The target is a HEAT repeat-containing protein from Ekhidna.

Target sequence: MPIQDQLAYALDRNDQEPNKILAKQIVDAGGEKEIRELISFIETKPNQRAKSDAILTMAYVAELSPKLMAGQIDFLTHQLASSINRVIFGSMIALAHVAHMRKEKLYKALPKIIDAMDDGTVVTRDHGYRIMITLYADERFQEDMFLLIQEQLIKAPSNQLGQYTERLIPVLNKLHLNTLIETLEERRSDVTNEYHINRLNKNLKKLYKLL

Starting nanobody binder, numbered sequentially along the chain: QVQLVESGGGLVQPGGSLRLSCAASGFTFGKEGPKAMGWFRQAPGQGLEAVAAIYYNGRNTYYADSVKGRFTISRDNSKNTLYLQMNSLRAEDTAVYYCAALKHFIPGIFYGADYWGQGTLVTVSS

Predicted complex (target, then binder):
Amino acid sequence: MPIQDQLAYALDRNDQEPNKILAKQIVDAGGEKEIRELISFIETKPNQRAKSDAILTMAYVAELSPKLMAGQIDFLTHQLASSINRVIFGSMIALAHVAHMRKEKLYKALPKIIDAMDDGTVVTRDHGYRIMITLYADERFQEDMFLLIQEQLIKAPSNQLGQYTERLIPVLNKLHLNTLIETLEERRSDVTNEYHINRLNKNLKKLYKLL
Amino acid sequence: QVQLVESGGGLVQPGGSLRLSCAASGFTFGKEGPKAMGWFRQAPGQGLEAVAAIYYNGRNTYYADSVKGRFTISRDNSKNTLYLQMNSLRAEDTAVYYCAALKHFIPGIFYGADYWGQGTLVTVSS
Repeated sequence: MPIQDQLAYALDRNDQEPNKILAKQIVDAGGEKEIRELISFIETKPNQRAKSDAILTMAYVAELSPKLMAGQIDFLTHQLASSINRVIFGSMIALAHVAHMRKEKLYKALPKIIDAMDDGTVVTRDHGYRIMITLYADERFQEDMFLLIQEQLIKAPSNQLGQYTERLIPVLNKLHLNTLIETLEERRSDVTNEYHINRLNKNLKKLYKLL
Repeated sequence: QVQLVESGGGLVQPGGSLRLSCAASGFTFGKEGPKAMGWFRQAPGQGLEAVAAIYYNGRNTYYADSVKGRFTISRDNSKNTLYLQMNSLRAEDTAVYYCAALKHFIPGIFYGADYWGQGTLVTVSS
């Protein structure tokens, strides 16, 4: 049975369970042939539902077995330029899951990742930020990533600032500690929601203890 | 249409100071426009070097190692103007200095700029 016939769109389903099941089957089969078949199908330029389901299946494969998707960085990066929101965020999810295995490749892809984040919905931005954190944890890229992470913290909606800060803290280089504290202190002037202020203050308390 | 116009270049003695200005028009430096502005330079016989950049929030900055502690980038959003204060100038700072508006800035990978000024010459000589 062709792999595209097992996608949710081909089964006349609107939920993700067929795509999750297919991803599990791909991983159990060792998967490289099946992934090439999915890519070939996407390259035939199928309709929006079919393309979205194929990309989301690749994202589920990346979640279950990053190594099976780690060779597809260029393909996934190209998909970030799509006009289809599910293709964009599915590709970003997949990239985020494999980033730790292909850090130099993801570093070189940053212009396209940042472009997708700038125009992206919450899921796209969140997973692009996770890629930045993964690269930041590597000393080779840490200084460049701190500049980009700082931009994300400065412009983050108040309801996401806490989560973004909490992802950075475990991997934070001490040399960046004072700059991070300054950025978050400045955000106190524009964060007005009580729950968001409390989370911001809790994170600042953690950072001050690291001085 | 976007314009970047540099001024403030000229001849200065070693150890002297200059202040470069870049007047921007045709876009607003902020969330909907370029995310950073910067200064780049090209010395005779050399490639283009990123000197300093400031992000749209006015606080995050970048400086090349060769200018840290001597140069200060700043901006005035009310005038839509970028500045580079250059102190303790050295002969090796001699270059054409360009203002640029940057969609994004990644010092190790990408120096691409959406818009460039025409440049202003800085000469540091006895």

All structures and changes in binding described here come from computation, not from measurement.

## Variant 1: positions 55, 56, 59 and 106

If p.Tyr55Lys, p.Tyr56Asp, p.Arg59Tyr and p.Ile106Tyr are introduced into the binder, binding is predicted to weaken. In the starting design, binder Tyr55 rests on target Leu147, binder Arg59 pairs with target Glu186, and binder Ile106 sits among target Leu110, Pro111, Ile114 and Leu148. The variant cannot be placed reliably. Losing the salt bridge or crowding the nonpolar patch could be responsible, but no mutation can be singled out. The starting design remains the parent sequence, the best design so far and the basis of the next variant.

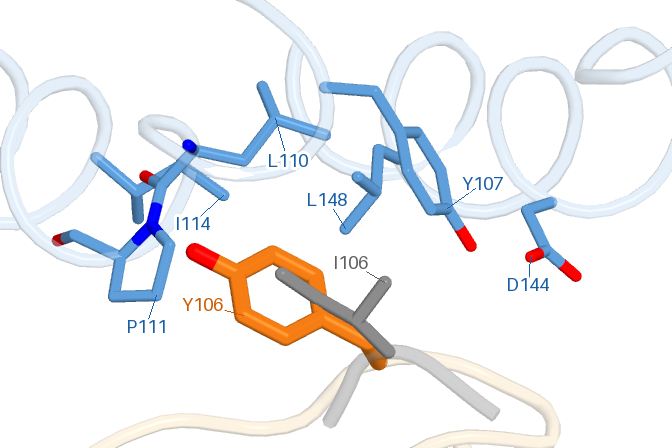
Mutation p.Ile106Tyr, with the old side chain in gray, the new in orange, and target residues including Leu110, Pro111, Ile114 and Leu148 in blue. Dashes in these pictures mark polar contacts in a single prediction; only those that persist from model to model count as bonds in the text.

## Variant 2: position 60

If p.Asn60Ile is made in CDR2, predicted binding is better. The asparagine lies against target Gln150, whereas isoleucine also reaches target Ile154. This added hydrophobic contact plausibly outweighs the loss of packing between binder Tyr55 and target Leu147. The mutation enters the parent sequence.

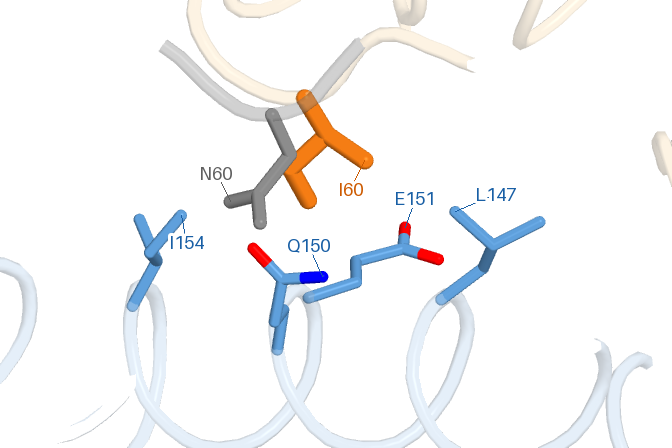
Mutation p.Asn60Ile beside target Leu147, Gln150, Glu151 and Ile154.

## Variant 3: position 60

For this binder, p.Ile60Trp is expected to hinder binding. Isoleucine fits against target Gln150 and Ile154, but tryptophan yields no dependable model of the complex. The site probably suits a compact nonpolar group better than a broad indole ring, and the binder keeps Ile60.

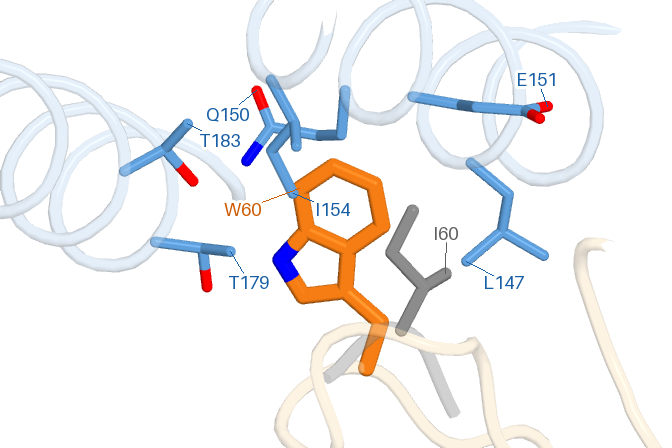
Mutation p.Ile60Trp near target Gln150, Ile154, Thr179 and Thr183.

## Variant 4: position 107

In essence, p.Pro107Arg pushes predicted binding sharply downward. This CDR3 proline lies on target Asp144 and Leu147, and without it the binder's placement is uncertain. Although arginine could in principle pair with the aspartate, the small, rigid ring seems more useful, perhaps because it shapes the loop. Proline is retained.

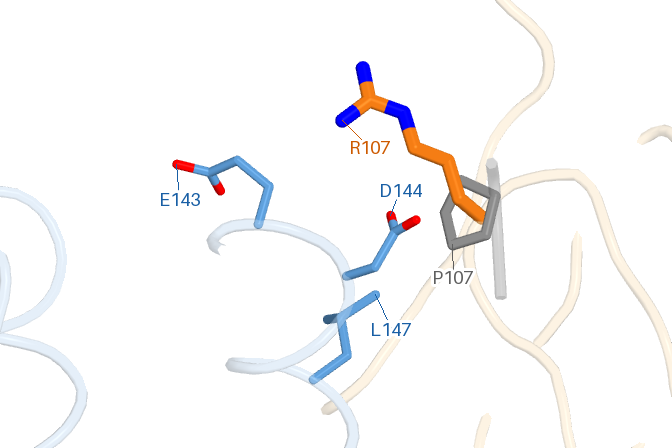
Mutation p.Pro107Arg beside target Glu143, Asp144 and Leu147.

## Variant 5: positions 103 and 109

Relative to the parent sequence, p.Lys103Asn with p.Ile109Tyr makes the modelled interaction much weaker. Beforehand, binder Lys103 forms a salt bridge with target Asp115, and binder Ile109 leans on target Tyr107. No reliable complex emerges afterwards, and the lost charge cannot be separated from the added bulk as a cause. Neither mutation is kept.

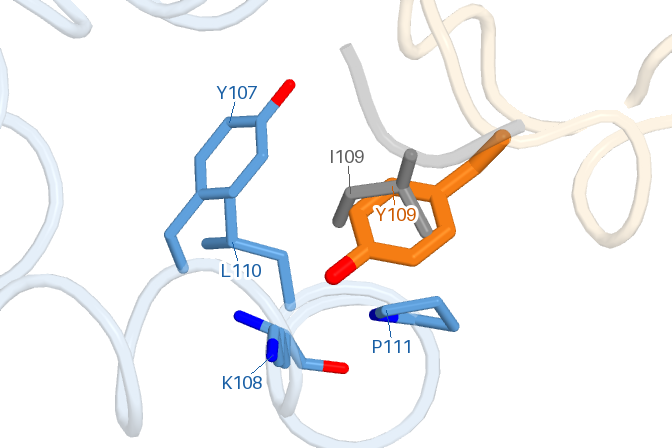
Mutation p.Ile109Tyr with target Tyr107, Lys108, Leu110 and Pro111.

## Variant 6: positions 60 and 107

The model output for p.Ile60Val with p.Pro107Arg is greatly impaired binding. Valine shortens the side chain facing target Gln150 and Ile154, while arginine again replaces the ring on target Asp144 and Leu147. The new contacts are unresolved. Since p.Pro107Arg alone causes a large predicted loss, little can be learned about valine, and the parent sequence stands.

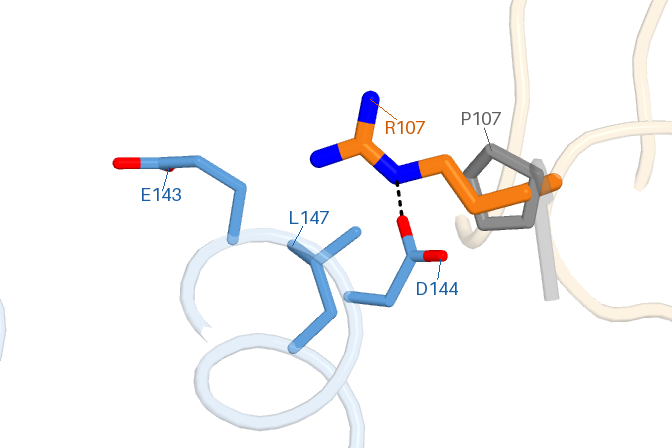
Mutation p.Pro107Arg in this variant, with target Glu143, Asp144 and Leu147.

## Variant 7: position 32

If p.Glu32Tyr is introduced into CDR1, binding is predicted to improve. The glutamate has no stable partner, and the tyrosine only grazes target Asp119, so direct contacts explain little. Removing a negative charge near an acidic part of the target may be what helps. The mutation is carried forward.

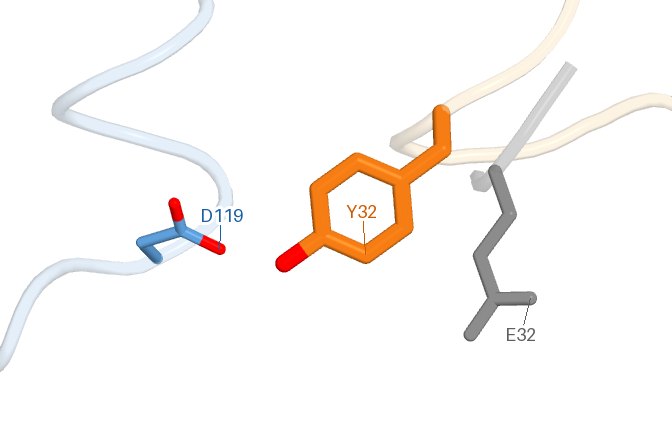
Mutation p.Glu32Tyr near target Asp119.

## Variant 8: position 35

If p.Lys35His is made in CDR1, binding is expected to be far poorer. The lysine forms a salt bridge with target Asp118, despite lying near the like charge of target Lys155. Histidine, shorter and mostly neutral, merely brushes target Glu151 and Lys155, and binder Lys31 also loses its bridge to target Asp119. Reduced charge pairing is a plausible cause, and the binder retains Lys35.

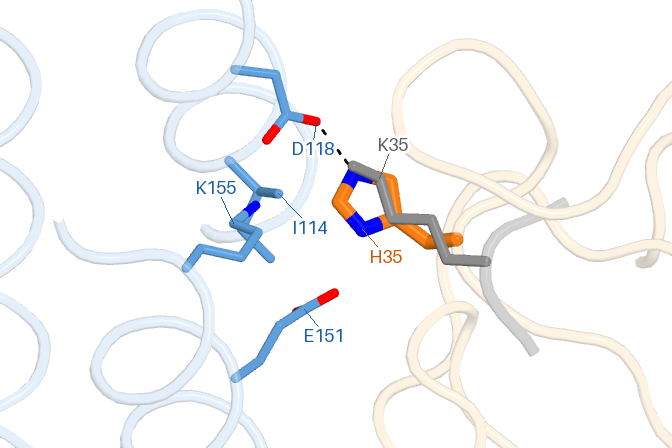
Mutation p.Lys35His among target Ile114, Asp118, Glu151 and Lys155.

## Variant 9: position 103

For this binder, p.Lys103Asp severely hinders computed binding. The mutation puts a negative charge where lysine paired with target Asp115, and no credible bound arrangement results. Attraction has presumably turned into repulsion, which agrees with a role for the lost charge in variant 5. The parent sequence is unchanged.

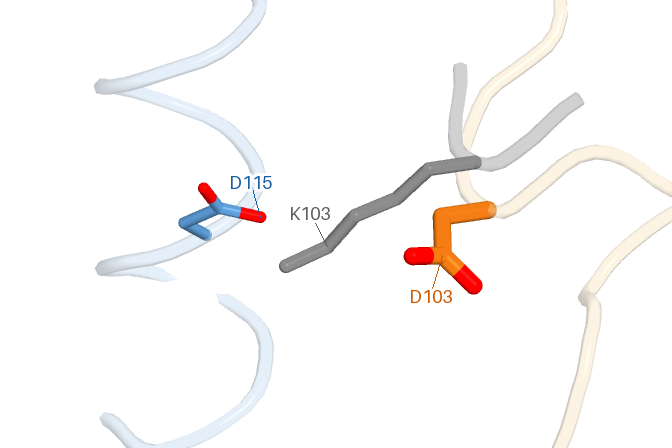
Mutation p.Lys103Asp opposite target Asp115.

## Variant 10: positions 36 and 109

Taken together, p.Ala36Val and p.Ile109Leu push predicted binding upward. Binder residue 36 makes no lasting target contact in either form. Where isoleucine rested on target Tyr107, leucine lies against both Tyr107 and Lys108 and adds a backbone hydrogen bond to the tyrosine. Binder Phe105 also gains contact with target Leu147, while binder Ile106 leaves target Leu148. The contacts suggest leucine as the likelier contributor, and both mutations join the parent sequence.

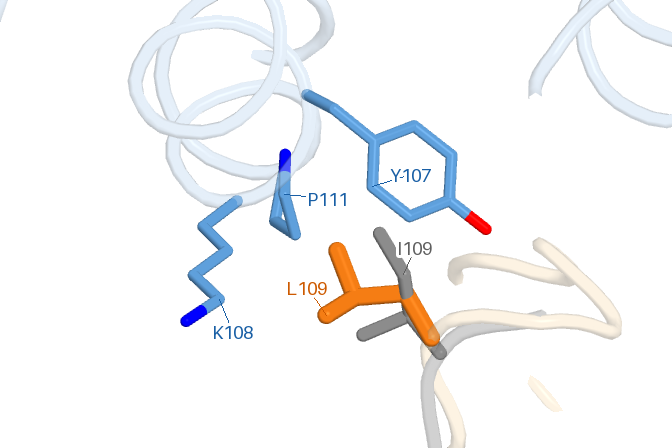
Mutation p.Ile109Leu beside target Tyr107, Lys108 and Pro111.

## Variant 11: positions 104, 108, 109 and 111

Relative to the parent sequence, p.His104Asn, p.Gly108Val, p.Leu109Ile and p.Tyr111Ile make the predicted interaction much weaker. Binder His104 hydrogen bonds to target Asp115 and the backbone of target Pro111, whereas asparagine keeps only the packing on target Ile114. Binder residues 108 and 109 lose their backbone hydrogen bonds to target Tyr107, and binder residue 111 leaves target Pro111. The damage may therefore be spread across CDR3, and the set is discarded.

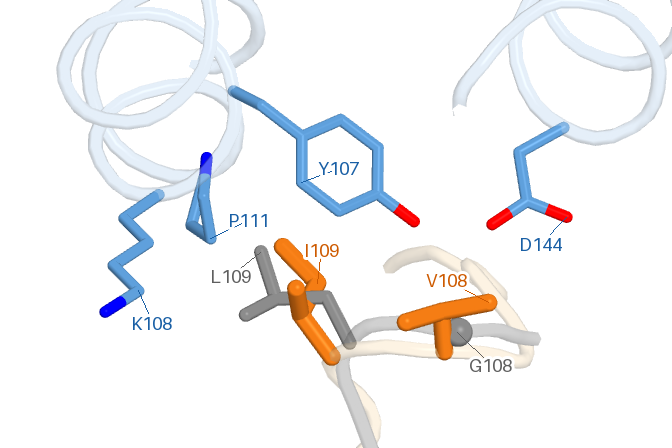
Mutations p.Leu109Ile and p.Gly108Val with target Tyr107, Lys108, Pro111 and Asp144.

## Variant 12: positions 59, 105, 108 and 109

For p.Arg59Lys, p.Phe105Leu, p.Gly108Val and p.Leu109Asn, the model indicates strongly impaired binding. In the parent sequence, Gly108 makes backbone hydrogen bonds to target Tyr107 and Asp144, with binder Leu109 packed alongside. The variant has no trustworthy placement, so disruption of this loop segment is only one possible explanation. None of the mutations is adopted.

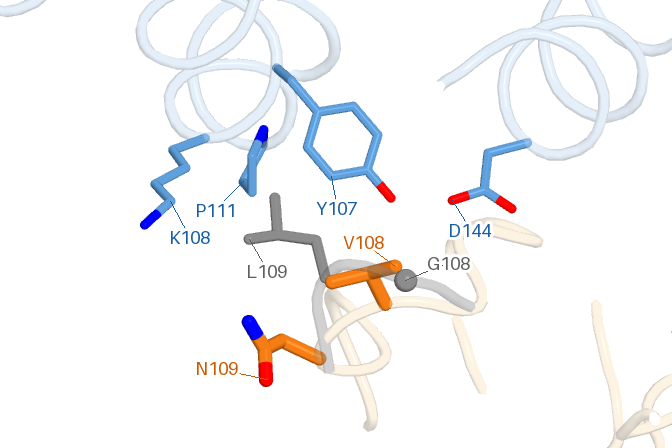
Mutations p.Leu109Asn and p.Gly108Val with target Tyr107, Lys108, Pro111 and Asp144.

## Variant 13: position 59

If p.Arg59Lys is introduced alone, binding is predicted to stay about the same. Like arginine, lysine lies along target Ile154 and pairs with target Glu186, so either long, positive side chain appears adequate. This points to the CDR3 mutations as the source of the loss in variant 12. The parent sequence keeps arginine.

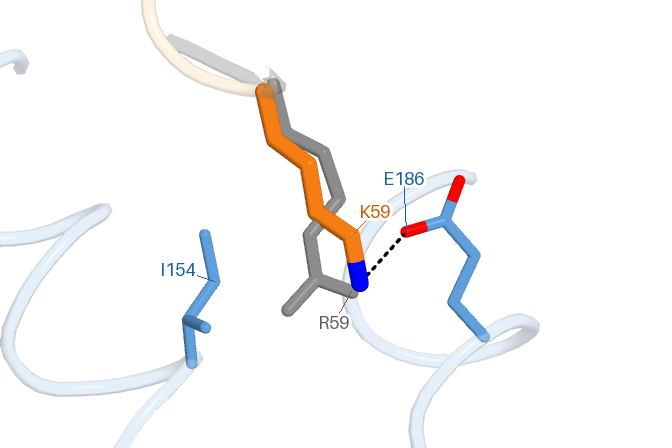
Mutation p.Arg59Lys beside target Ile154 and Glu186.

## Variant 14: positions 108 and 109

If p.Gly108Val and p.Leu109Arg are made, binding is expected to be much poorer. The backbone hydrogen bonds at both positions disappear, leaving valine skimming target Asp144 and arginine skimming target Tyr107. The binder shifts, and its His104 bonds to target Asp118 and Glu151 while its Lys35 loses salt bridges to both. This suggests that the glycine and leucine help set the binder's orientation, and both are retained.

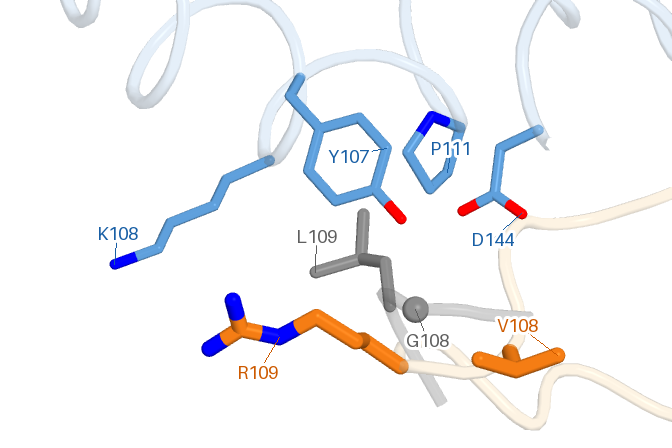
Mutations p.Leu109Arg and p.Gly108Val with target Tyr107, Lys108, Pro111 and Asp144.

## Variant 15: positions 31, 35, 55 and 61

For this binder, combining p.Lys31Tyr, p.Lys35Ser, p.Tyr55Arg and p.Thr61Met greatly hinders modelled binding. Removing the lysines eliminates salt bridges to target Asp118, Asp119 and Glu151. The binder moves, with its Tyr31, Arg55 and Met61 meeting target Lys155, Ile154 and Leu147, respectively, and its Ile60 leaving target Gln150 and Glu151. The new contacts apparently fail to compensate, and the parent sequence stands.

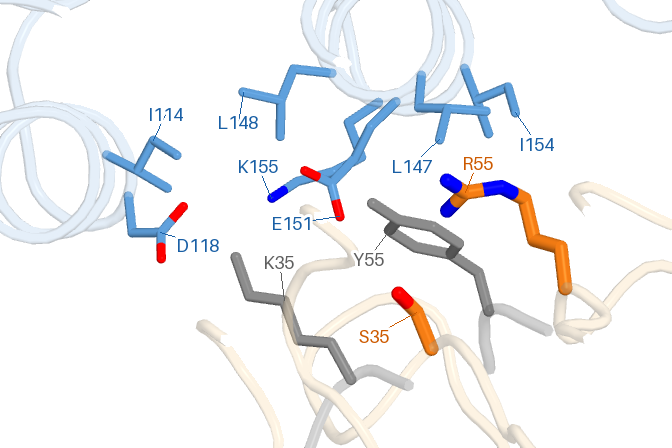
Mutations p.Tyr55Arg and p.Lys35Ser near target Asp118, Glu151, Ile154 and Lys155.

## Variant 16: position 109

On its own, p.Leu109Ile pushes predicted binding downward. Isoleucine still contacts target Tyr107 and Lys108 but lacks the backbone hydrogen bond to the tyrosine, perhaps because branching close to the main chain constrains the loop. This reversal supports a contribution from leucine in variant 10, and leucine stays.

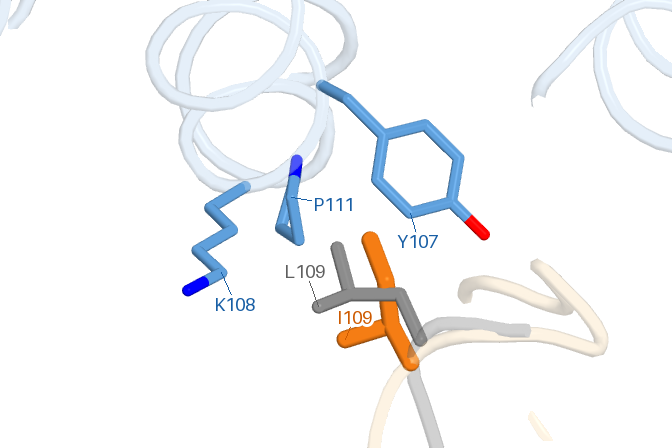
Mutation p.Leu109Ile beside target Tyr107, Lys108 and Pro111.

## Variant 17: positions 32, 57, 105 and 111

Relative to the parent sequence, p.Tyr32Ser, p.Asn57Ser, p.Phe105Tyr and p.Tyr111Arg make the predicted interaction stronger. Binder Asn57 scarcely reached target Ile154, whereas serine hydrogen bonds to target Glu151 through both backbone and side chain, joined by the backbone of binder Tyr56. Binder Ile106 also regains target Leu148. In exchange, binder residues 105 and 111 give up target Leu147 and Pro111, respectively, and binder Lys35 loses both its salt bridges and its closeness to target Lys155. Binder residue 32 has no stable contact before or after. The bonds around Glu151 may explain the gain, although no mutation is isolated. All four are kept.

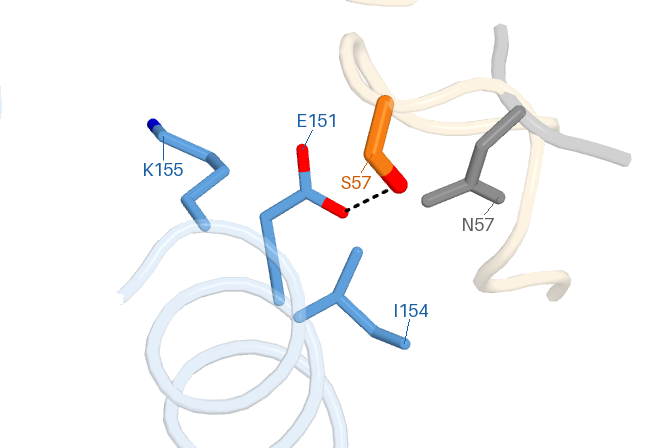
Mutation p.Asn57Ser beside target Glu151, Ile154 and Lys155.

## The highest-ranked design and the target's preferences

Variant 17 ranks highest and is predicted to bind far better than the starting design. Its net mutations are p.Glu32Ser, p.Ala36Val, p.Asn57Ser, p.Asn60Ile, p.Phe105Tyr, p.Ile109Leu and p.Tyr111Arg.

Final sequence: QVQLVESGGGLVQPGGSLRLSCAASGFTFGKSGPKVMGWFRQAPGQGLEAVAAIYYSGRITYYADSVKGRFTISRDNSKNTLYLQMNSLRAEDTAVYYCAALKHYIPGLFRGADYWGQGTLVTVSS

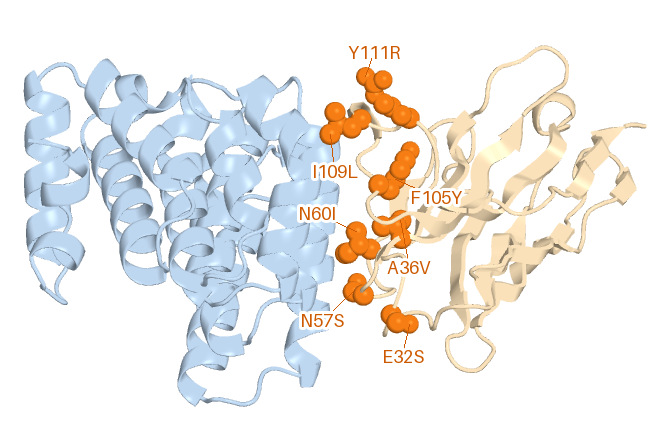
The final complex, with the target in pale blue, the binder in pale orange, and side chains that differ from the start as orange spheres.

On this helical surface, the predictions favor closely fitted nonpolar side chains together with partners for the target's acidic residues. In CDR3, the binder's positive Lys103 and hydrogen-bonding His104 engage target Asp115, while its Ile106 and Pro107 cover the patch around target Leu110, Pro111, Leu147 and Leu148. Binder Gly108 offers its backbone to target Tyr107 and Asp144, and leucine is preferred to isoleucine at binder position 109.

In CDR2, the favored design has a small hydrogen-bonding residue at 57 for target Glu151, a long positive one at 59 for target Glu186, and a medium-sized aliphatic one at 60 for target Gln150 and Ile154. In CDR1, the predictions favor a neutral residue over glutamate at 32 and lysine over histidine at 35, although the final design does without that lysine's salt bridges.

The predictions argue most directly against binder tryptophan at 60, histidine at 35, aspartate at 103 and arginine at 107. Valine at binder position 108 also appears best avoided, although it is tested only alongside other mutations.